Side-chain requirements for a minibinder against a DUF1273 domain

The surface covered by the binder is formed by a loop near the target's N terminus, together with loop and helical segments toward its C terminus, and it mixes aromatic and aliphatic side chains with charged ones. The target is a DUF1273 domain-containing protein from Bacillota, and the binder is a 75-residue miniprotein. All structures and outcomes here are predictions, with no measured affinity behind them.

Target sequence: MLKLNNACCVLDYSFRKYDSFDAQEIGKIKTNFKGELEKLLKRENSVKFISGMNVGFEMFAAKIVLELKEQYKNIVFECALPDELQAVGWSEGDRESYYNILGKCDIENFISKKSYIDNMKKRNKYMLSSSKNVFIFTDIPNFLHNKADNMNSKDYIMIDTSL

Starting binder sequence: MLILKLESDNPEEVLFDLVASLQEAFAKEEELLVETRTGKIIRAYVIPDKVPPSVDGKKQIVPIGDNLGLVLEAN

A model of the two together, with the target as the first chain:
């Protein structure tokens, strides 16, 4: 069982929709996120990365984690899913990406076996309670600008999407 | 219109519930009503055009990202 203080997760709080970014913008965001995650990977014996696998930056981050697993052997990749119905109603491309990533993760964790209205919230609480490091993709200015450790000793790592 | 009742005294849960609700409201082009634990009502929504910060008694506008503004109105 991994210690909770080695886990990290990703939250997508970008108001600008993922599919509105062009390739150059996505490349800048990727470079920033990858650099911040590599800092963690180089200082920790092992890192469990948890993605909630929503369309947008949560799956974007998951794809980058899968790339990094080719270079770093100290990554455990968990997909924390609200239930089995998360991707119902998504586009064909988004569903294809979702199941492709799930097929490559180390841990597929369903928070609930049944679809309840609050499963997304329960999943997010699990991710936050399990994680010492939280990557936040956001375009909100000065989001958590004050020290992150006054929020239960977590490190919040901002990935700017306001390009 | 979306409604968020703040029931937790954990600041982390409150912040992330609020931001998730605002994100959902913006994606649906709806307003968010936030009921605080003391029963105060705050009307929150995002407008698509860039605006400077302002305070107008009960109304505050905060820029977010390039072409967006967050409007907060106390009731």
């Amino acid at each position: 069982m991994l210690k909770l203080n080695n886990a990290c997760c990703v939250l997508d709080y970008s108001f600008r929709k993922y599919d509105s970014f062009d390739a150059q913008e996505i490349g800048k965001i990727k470079t920033n996120f990858k650099g911040e995650l590599e800092k963690l990977l180089k200082r920790e014996n092992s890192v469990k990365f948890i993605s909630g696998m929503n369309v947008g930056f949560e799956m974007f981050a998951a794809k980058i984690v899968l790339e990094l697993k080719e270079q770093y052997k100290n990554i455990v990749f968990e997909c924390a899913l609200p239930d089995e119905l998360q991707a119902v109603g998504w586009s064909e491309g988004d569903r294809e990406s979702y199941y492709n990533i799930l097929g490559k993760c180390d841990i597929e964790n369903f928070i609930s076996k049944k679809s309840y209205i609050d499963n997304m919230k329960k999943r997010n609480k699990y991710m936050l309670s399990s994680s010492k490091n939280v990557f936040i993709f956001t375009d909100i200015p000065n989001f958590l600008h004050n020290k992150a450790d006054n929020m239960n000793s977590k490190d919040y790592i901002m990935i700017d999407t306001s390009l | 219109m979306l409604i968020l009742k703040l029931e937790s005294d954990n600041p982390e849960e409150v912040l992330f519930d609020l931001v998730a609700s605002l994100q959902e409201a913006f994606a649906k082009e709806e307003e968010l009503l936030v009921e605080t634990r003391t029963g105060k009502i705050i009307r929150a929504y995002v407008i698509p055009d860039k605006v400077p910060p302002s305070v107008d008694g009960k109304k505050q506008i905060v820029p977010i990202g390039d072409n967006l503004g967050l409007v907060l109105e106390a009731n």

Initially, the binder's first helix lies across target Tyr13, Phe15 and Phe143, with binder Val46 and Ile64 reaching Phe15 from neighboring strands. A script chooses the mutations, all in the binder. Each candidate is built on and compared with the reference, the best design so far.

The first candidate, L4Y/A20E/V62L, is favored by the calculation and becomes the reference. Binder Ala20, in the helix, only grazes target Tyr13, whereas Glu20 forms a salt bridge with target Arg123 and a hydrogen bond to Asn54, despite the like charge of nearby Glu58. The two strand mutations make no steady contact. The pose also shifts, drawing binder Phe16 away from target Leu128 and Tyr156 and onto Lys147, so this comparison cannot apportion the gain.

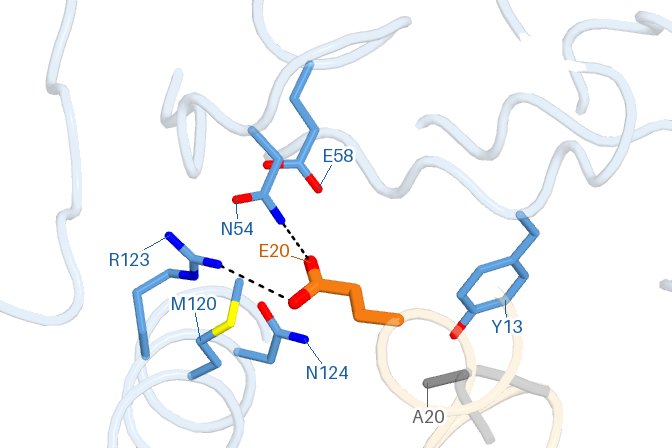
A20E near target Asn54, Glu58 and Arg123, with the old side chain gray, the new one orange and target residues blue. These views use one predicted model apiece and draw its polar contacts as dashes; a bond that most other predictions lack is treated as absent in the text.

F16M/Q23K/L68M is less likely to bind, by the model, and yields no reliable pose. In the reference, binder Phe16 rests against target Tyr13, Phe143 and Lys147, binder Leu68 touches target Phe15, and binder Gln23 hydrogen-bonds to the backbone of target Asp12 and Ser14. Lysine may be a poor substitute for that amide, but the three changes cannot be separated.

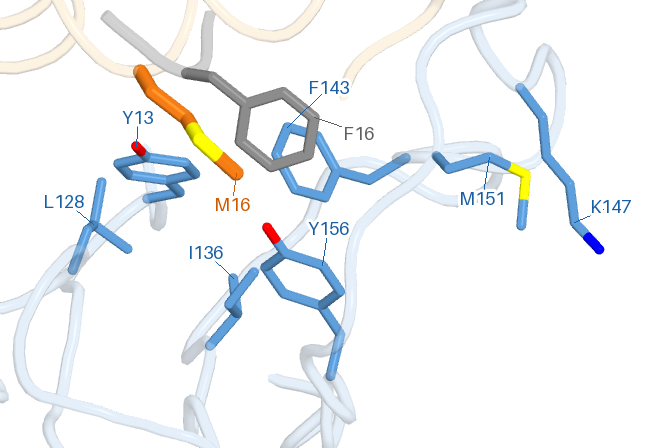
F16M beside target Tyr13, Phe143 and Lys147.

The calculation strongly disfavors F16T/I64T/G65A and cannot place it with confidence. Small, polar threonines replace binder Phe16 and Ile64, the latter a strand residue lying against target Phe15 and Ile140, while alanine replaces the glycine whose backbone bonds to target Asp139. Loss of hydrophobic surface is a plausible cause.

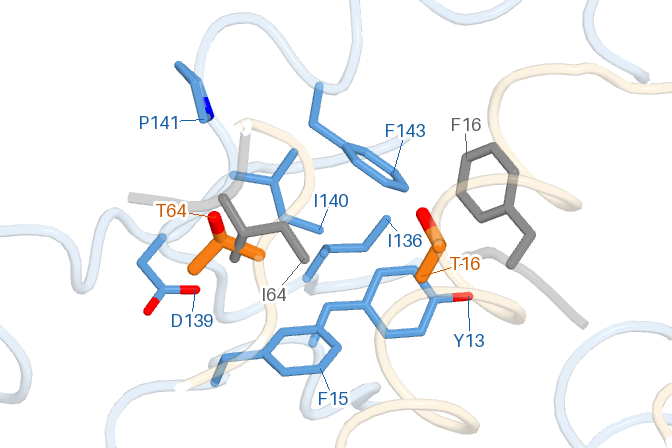
F16T and I64T, laid onto the earlier pose, near target Phe15, Ile140 and Phe143.

E20A, a single reversion, is disfavored by the calculation, and its pose is uncertain. Alanine can supply neither the salt bridge to target Arg123 nor the hydrogen bond to Asn54. This isolates a contribution from binder Glu20, probably through its reach to these polar partners.

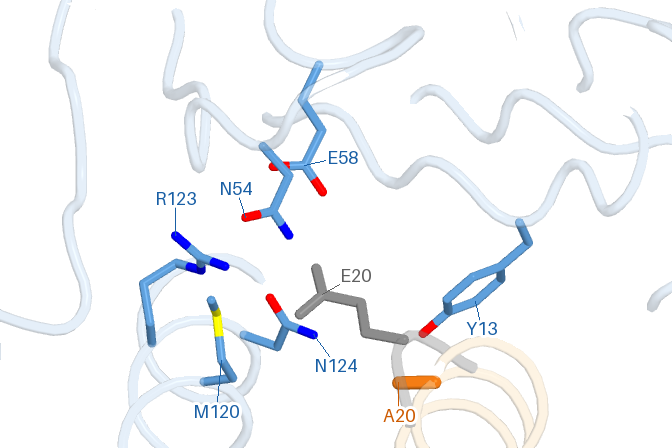
E20A near target Asn54, Glu58 and Arg123.

With F16I/V46M/G65N, the predicted likelihood of binding is about unchanged, and the reference stays. In a shifted pose, binder Ile16 retains target Phe143 and Lys147 but not Tyr13, and binder Met46 takes over the packing on target Phe15. Binder Asn65 merely brushes target Asp139, without the backbone hydrogen bond. In this combination, neither that bond nor a ring at position 16 appears essential.

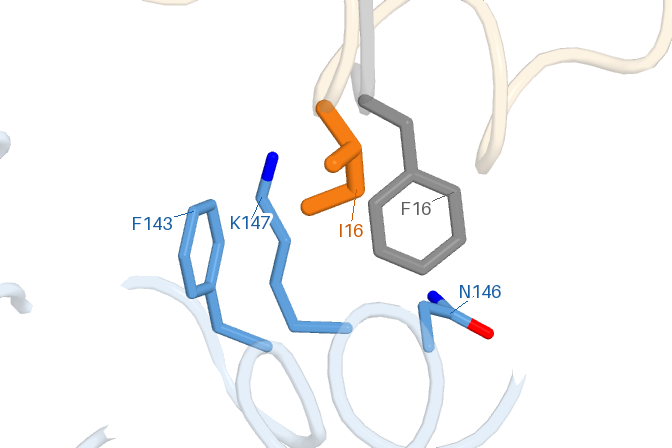
F16I near target Phe143 and Lys147, with the old binder laid onto the new pose.

V19I is more likely to bind, by the model, and is carried forward. Binder Val19 sits in the helix against target Tyr13 and Phe15. Isoleucine keeps both and extends to target Leu144, suggesting that its extra carbon fills spare hydrophobic space. Nearby, binder Glu20 settles against target Tyr13 and away from Glu58, while binder Phe16 stops packing on Tyr13.

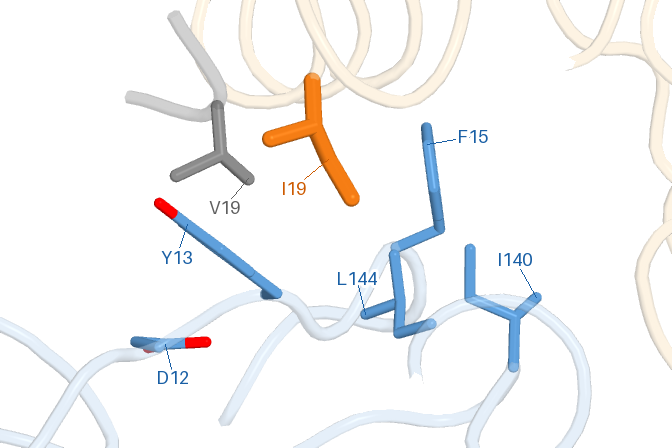
V19I among target Tyr13, Phe15 and Leu144.

The calculation favors L2E/T38S/A74E, which becomes the reference. Binder positions 2 and 38 lie in loops and position 74 in a strand, and none engages the target steadily before or after. The contacts do not explain the gain.

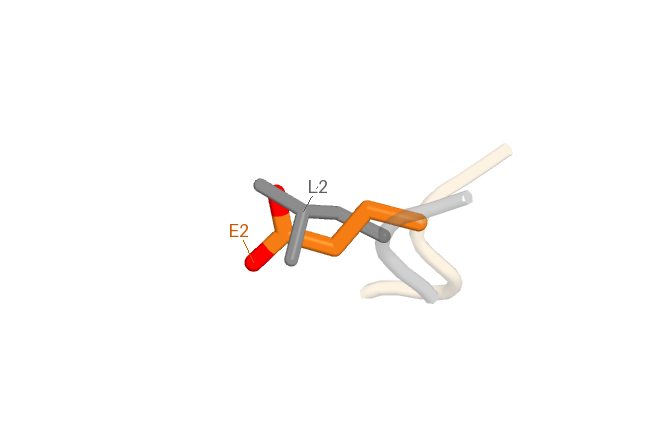
L2E, with no target residue close enough to draw.

V14I is neither favored nor disfavored by the calculation and is not kept. Although it lies in the binding helix, neither side chain has a lasting target contact. Binder Ile19 loses touch with target Leu144 at no evident cost, so that contact may not fully account for the benefit of isoleucine.

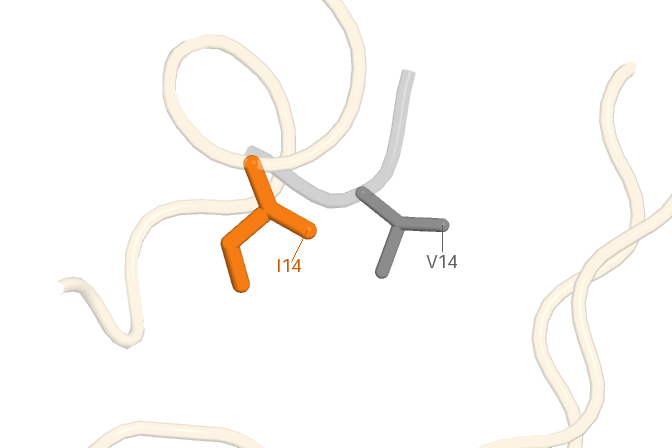
V14I, with no target residue near enough to show.

G69S is about as likely to bind as the reference, by the model, and is set aside. The added hydroxyl, on a binder strand, finds no steady partner on the target, just as glycine has none. Binder Ile19 again slips off target Leu144.

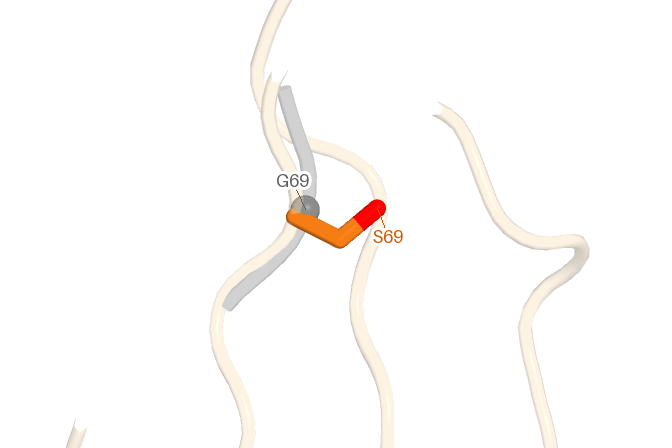
G69S, with no target residue within drawing range.

L15F/F26M/A27G is far less likely to bind, by the model, with no dependable pose. In the reference, binder Leu15 fits against target Phe15, Ile140 and Phe143, binder Phe26 lies on target Phe15, and binder Ala27 skims target Lys17. A bulkier ring at 15 could crowd the interface, methionine removes an aromatic contact, and glycine could loosen the helix; any of these may contribute.

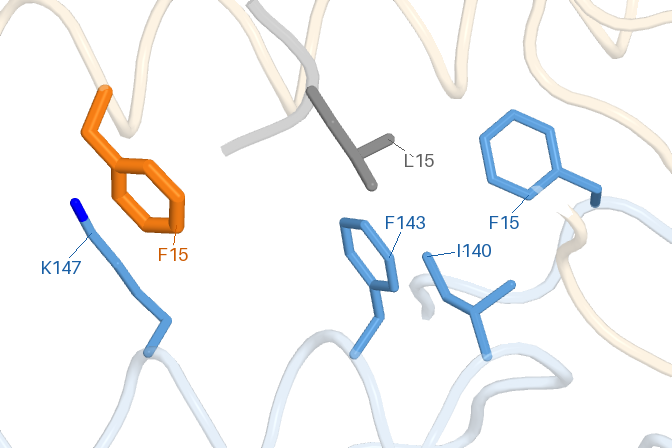
L15F, laid onto the earlier pose, near target Phe15, Ile140 and Phe143.

F26K/A44G/P53S is heavily disfavored by the calculation, which finds no convincing pose. Of the three original binder residues, only Phe26 has a steady target contact, and a charged lysine is probably a poor partner for target Phe15. The strand glycine and loop serine might also unsettle the binder's fold.

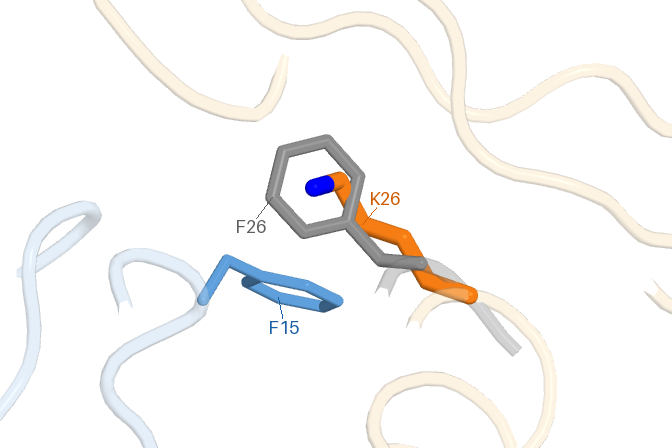
F26K beside target Phe15.

By the model, E31A/I42Y/P52E is more likely to bind, and it becomes the reference. The loop positions 31 and 52 and the strand position 42 have no persistent target contact in either form. Elsewhere, binder Glu12 leaves target Phe143 and binder Leu15 leaves target Ile140, so the contacts offer no reason for the improvement.

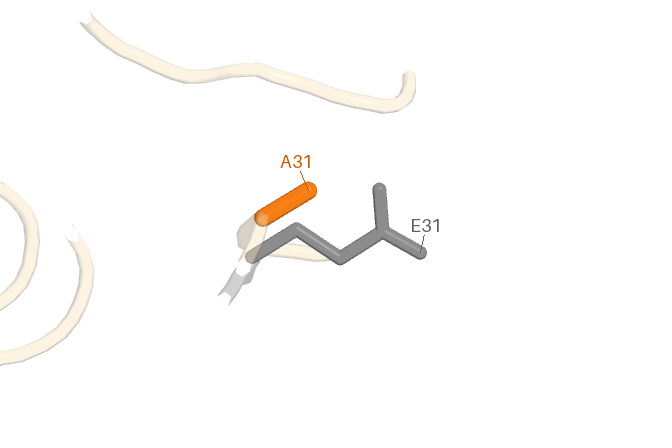
E31A, with no target residue close enough to draw.

The calculation disfavors F16Y/Q23R/F26N. Binder Tyr16 lies against target Phe143 and Lys147, where Phe16 now meets Leu144 and Lys147. Binder Arg23 preserves the glutamine's backbone hydrogen bonds and adds a salt bridge to target Asp12, while binder Asn26 still touches target Phe15, though without a ring. The new salt bridge is not enough to carry the combination.

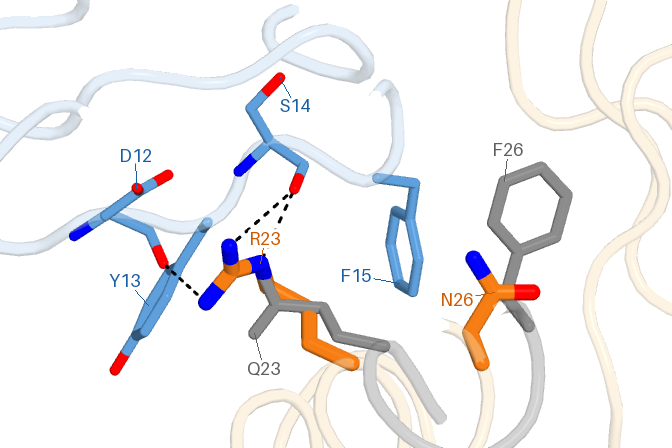
Q23R and F26N near target Asp12, Tyr13, Ser14 and Phe15.

F26N alone is also less likely to bind, by the model. Binder Asn26 stays against target Phe15 and even hydrogen-bonds to its backbone, but a small amide apparently cannot replace the broad nonpolar face of phenylalanine. This mutation could account for the preceding result, leaving the effects of binder Tyr16 and Arg23 unresolved.

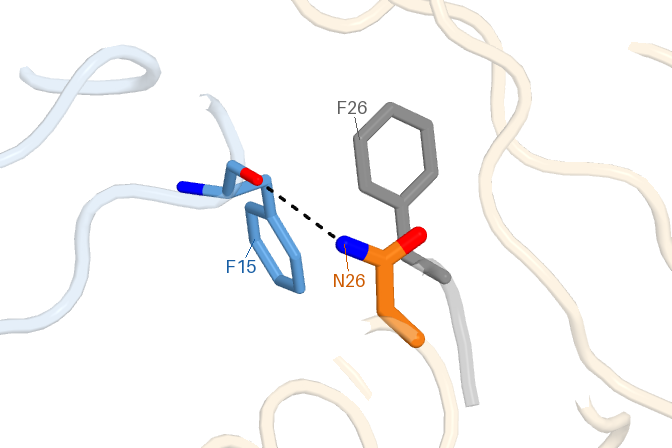
F26N beside target Phe15.

For V14I/D49E/V55N the calculation shows no clear preference, and the reference stands. These helix, loop and strand positions remain without steady target contacts. Binder Glu12 regains target Phe143, while binder Glu13 loses a salt bridge to target Lys147.

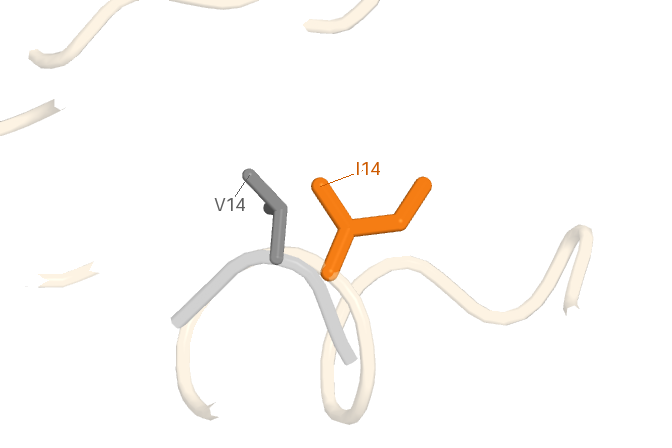
V14I, with no target residue near enough to show.

I19L is disfavored by the calculation. Leucine meets the same target residues as isoleucine, Tyr13, Phe15 and Leu144, so the identity of the partners does not explain the loss. Shape may: isoleucine and valine both branch next to the backbone, while leucine carries its branch farther out.

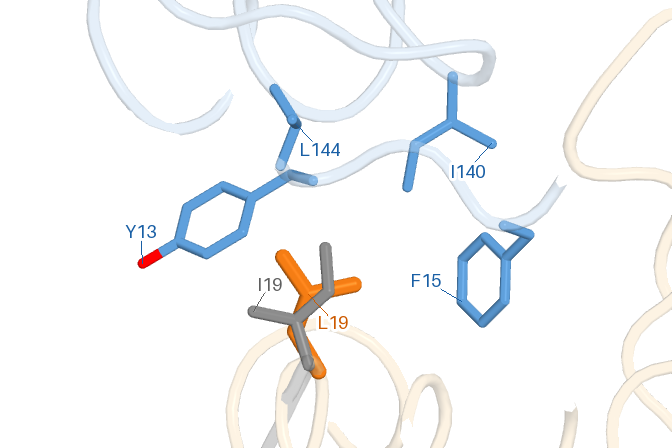
I19L among target Tyr13, Phe15 and Leu144.

L6V leaves binding about equally likely, by the model, and is not adopted. Neither side chain at this binder strand position holds a target contact, and renewed packing of binder Glu12 on target Phe143 brings no clear benefit.

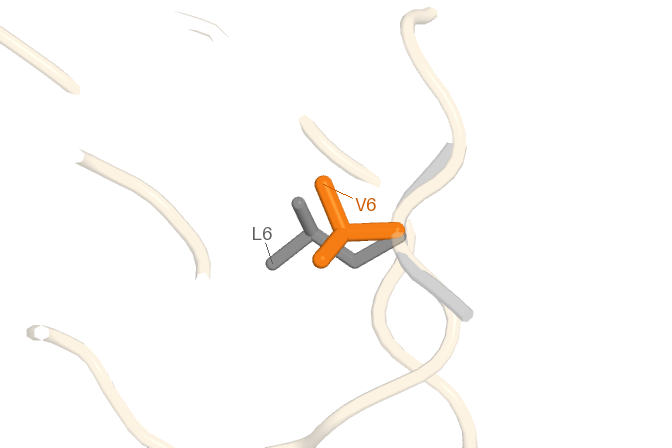
L6V, with no target residue within drawing range.

L22V/A27R/I64V is strongly disfavored by the calculation. Binder Val22 still meets target Phe15, and binder Arg27, like alanine, hardly reaches target Lys17. Binder Val64, however, touches target Phe15 in place of Ile140 and Phe143. As the pose shifts, binder Glu13 loses its salt bridge, and binder Leu15 and Ile19 lose target Phe143 and Leu144, respectively. Shortening two hydrophobic side chains together may undermine the fit, although no mutation is isolated.

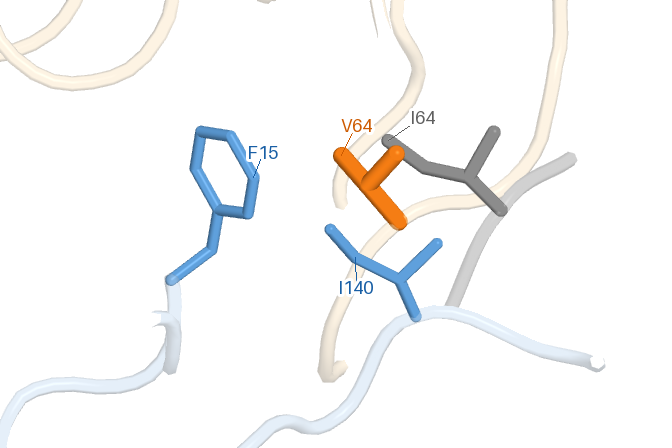
I64V near target Phe15 and Ile140, with the old binder laid onto the new pose.

The best design overall is the reference established by E31A/I42Y/P52E, which also carries L4Y/A20E/V62L, V19I and L2E/T38S/A74E. By the model, it is far more likely to bind than the starting design, and its interface is predicted with confidence.

Final binder sequence: MEIYKLESDNPEEVLFDLIESLQEAFAKEEALLVETRSGKIYRAYVIPDKVEPSVDGKKQILPIGDNLGLVLEEN

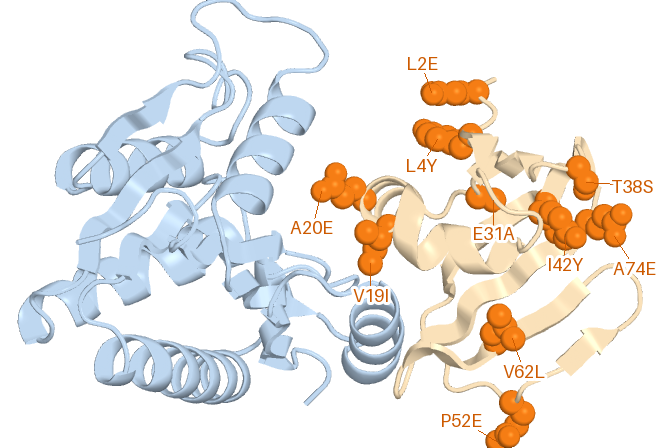
The final complex, with the target pale blue, the binder pale orange and side chains that differ from the start as orange spheres.

The predictions favor a binder that surrounds target Phe15 with hydrophobic side chains, here Ile19, Leu22, Phe26, Val46 and Leu68. Single substitutions support isoleucine over valine or leucine at binder position 19, and phenylalanine over asparagine at 26. Binder Leu15, Phe16 and Ile64 cover the adjoining patch of target Ile140, Phe143 and Leu144, with isoleucine tolerated at 16 in one combination.

Around this core, the predictions favor glutamate over alanine at binder position 20, which in the final pose lies against target Tyr13 and hydrogen-bonds to Asn124 rather than to its earlier partners. Binder Gln23 bonds to the backbone of target Asp12 and Ser14, and binder Glu13 pairs with target Lys147, although that bridge appears dispensable. On evidence drawn mostly from combined mutations, the changes to avoid are polar residues at binder positions 16, 26 and 64, joint shortening of 22 and 64, and possibly added bulk at 15.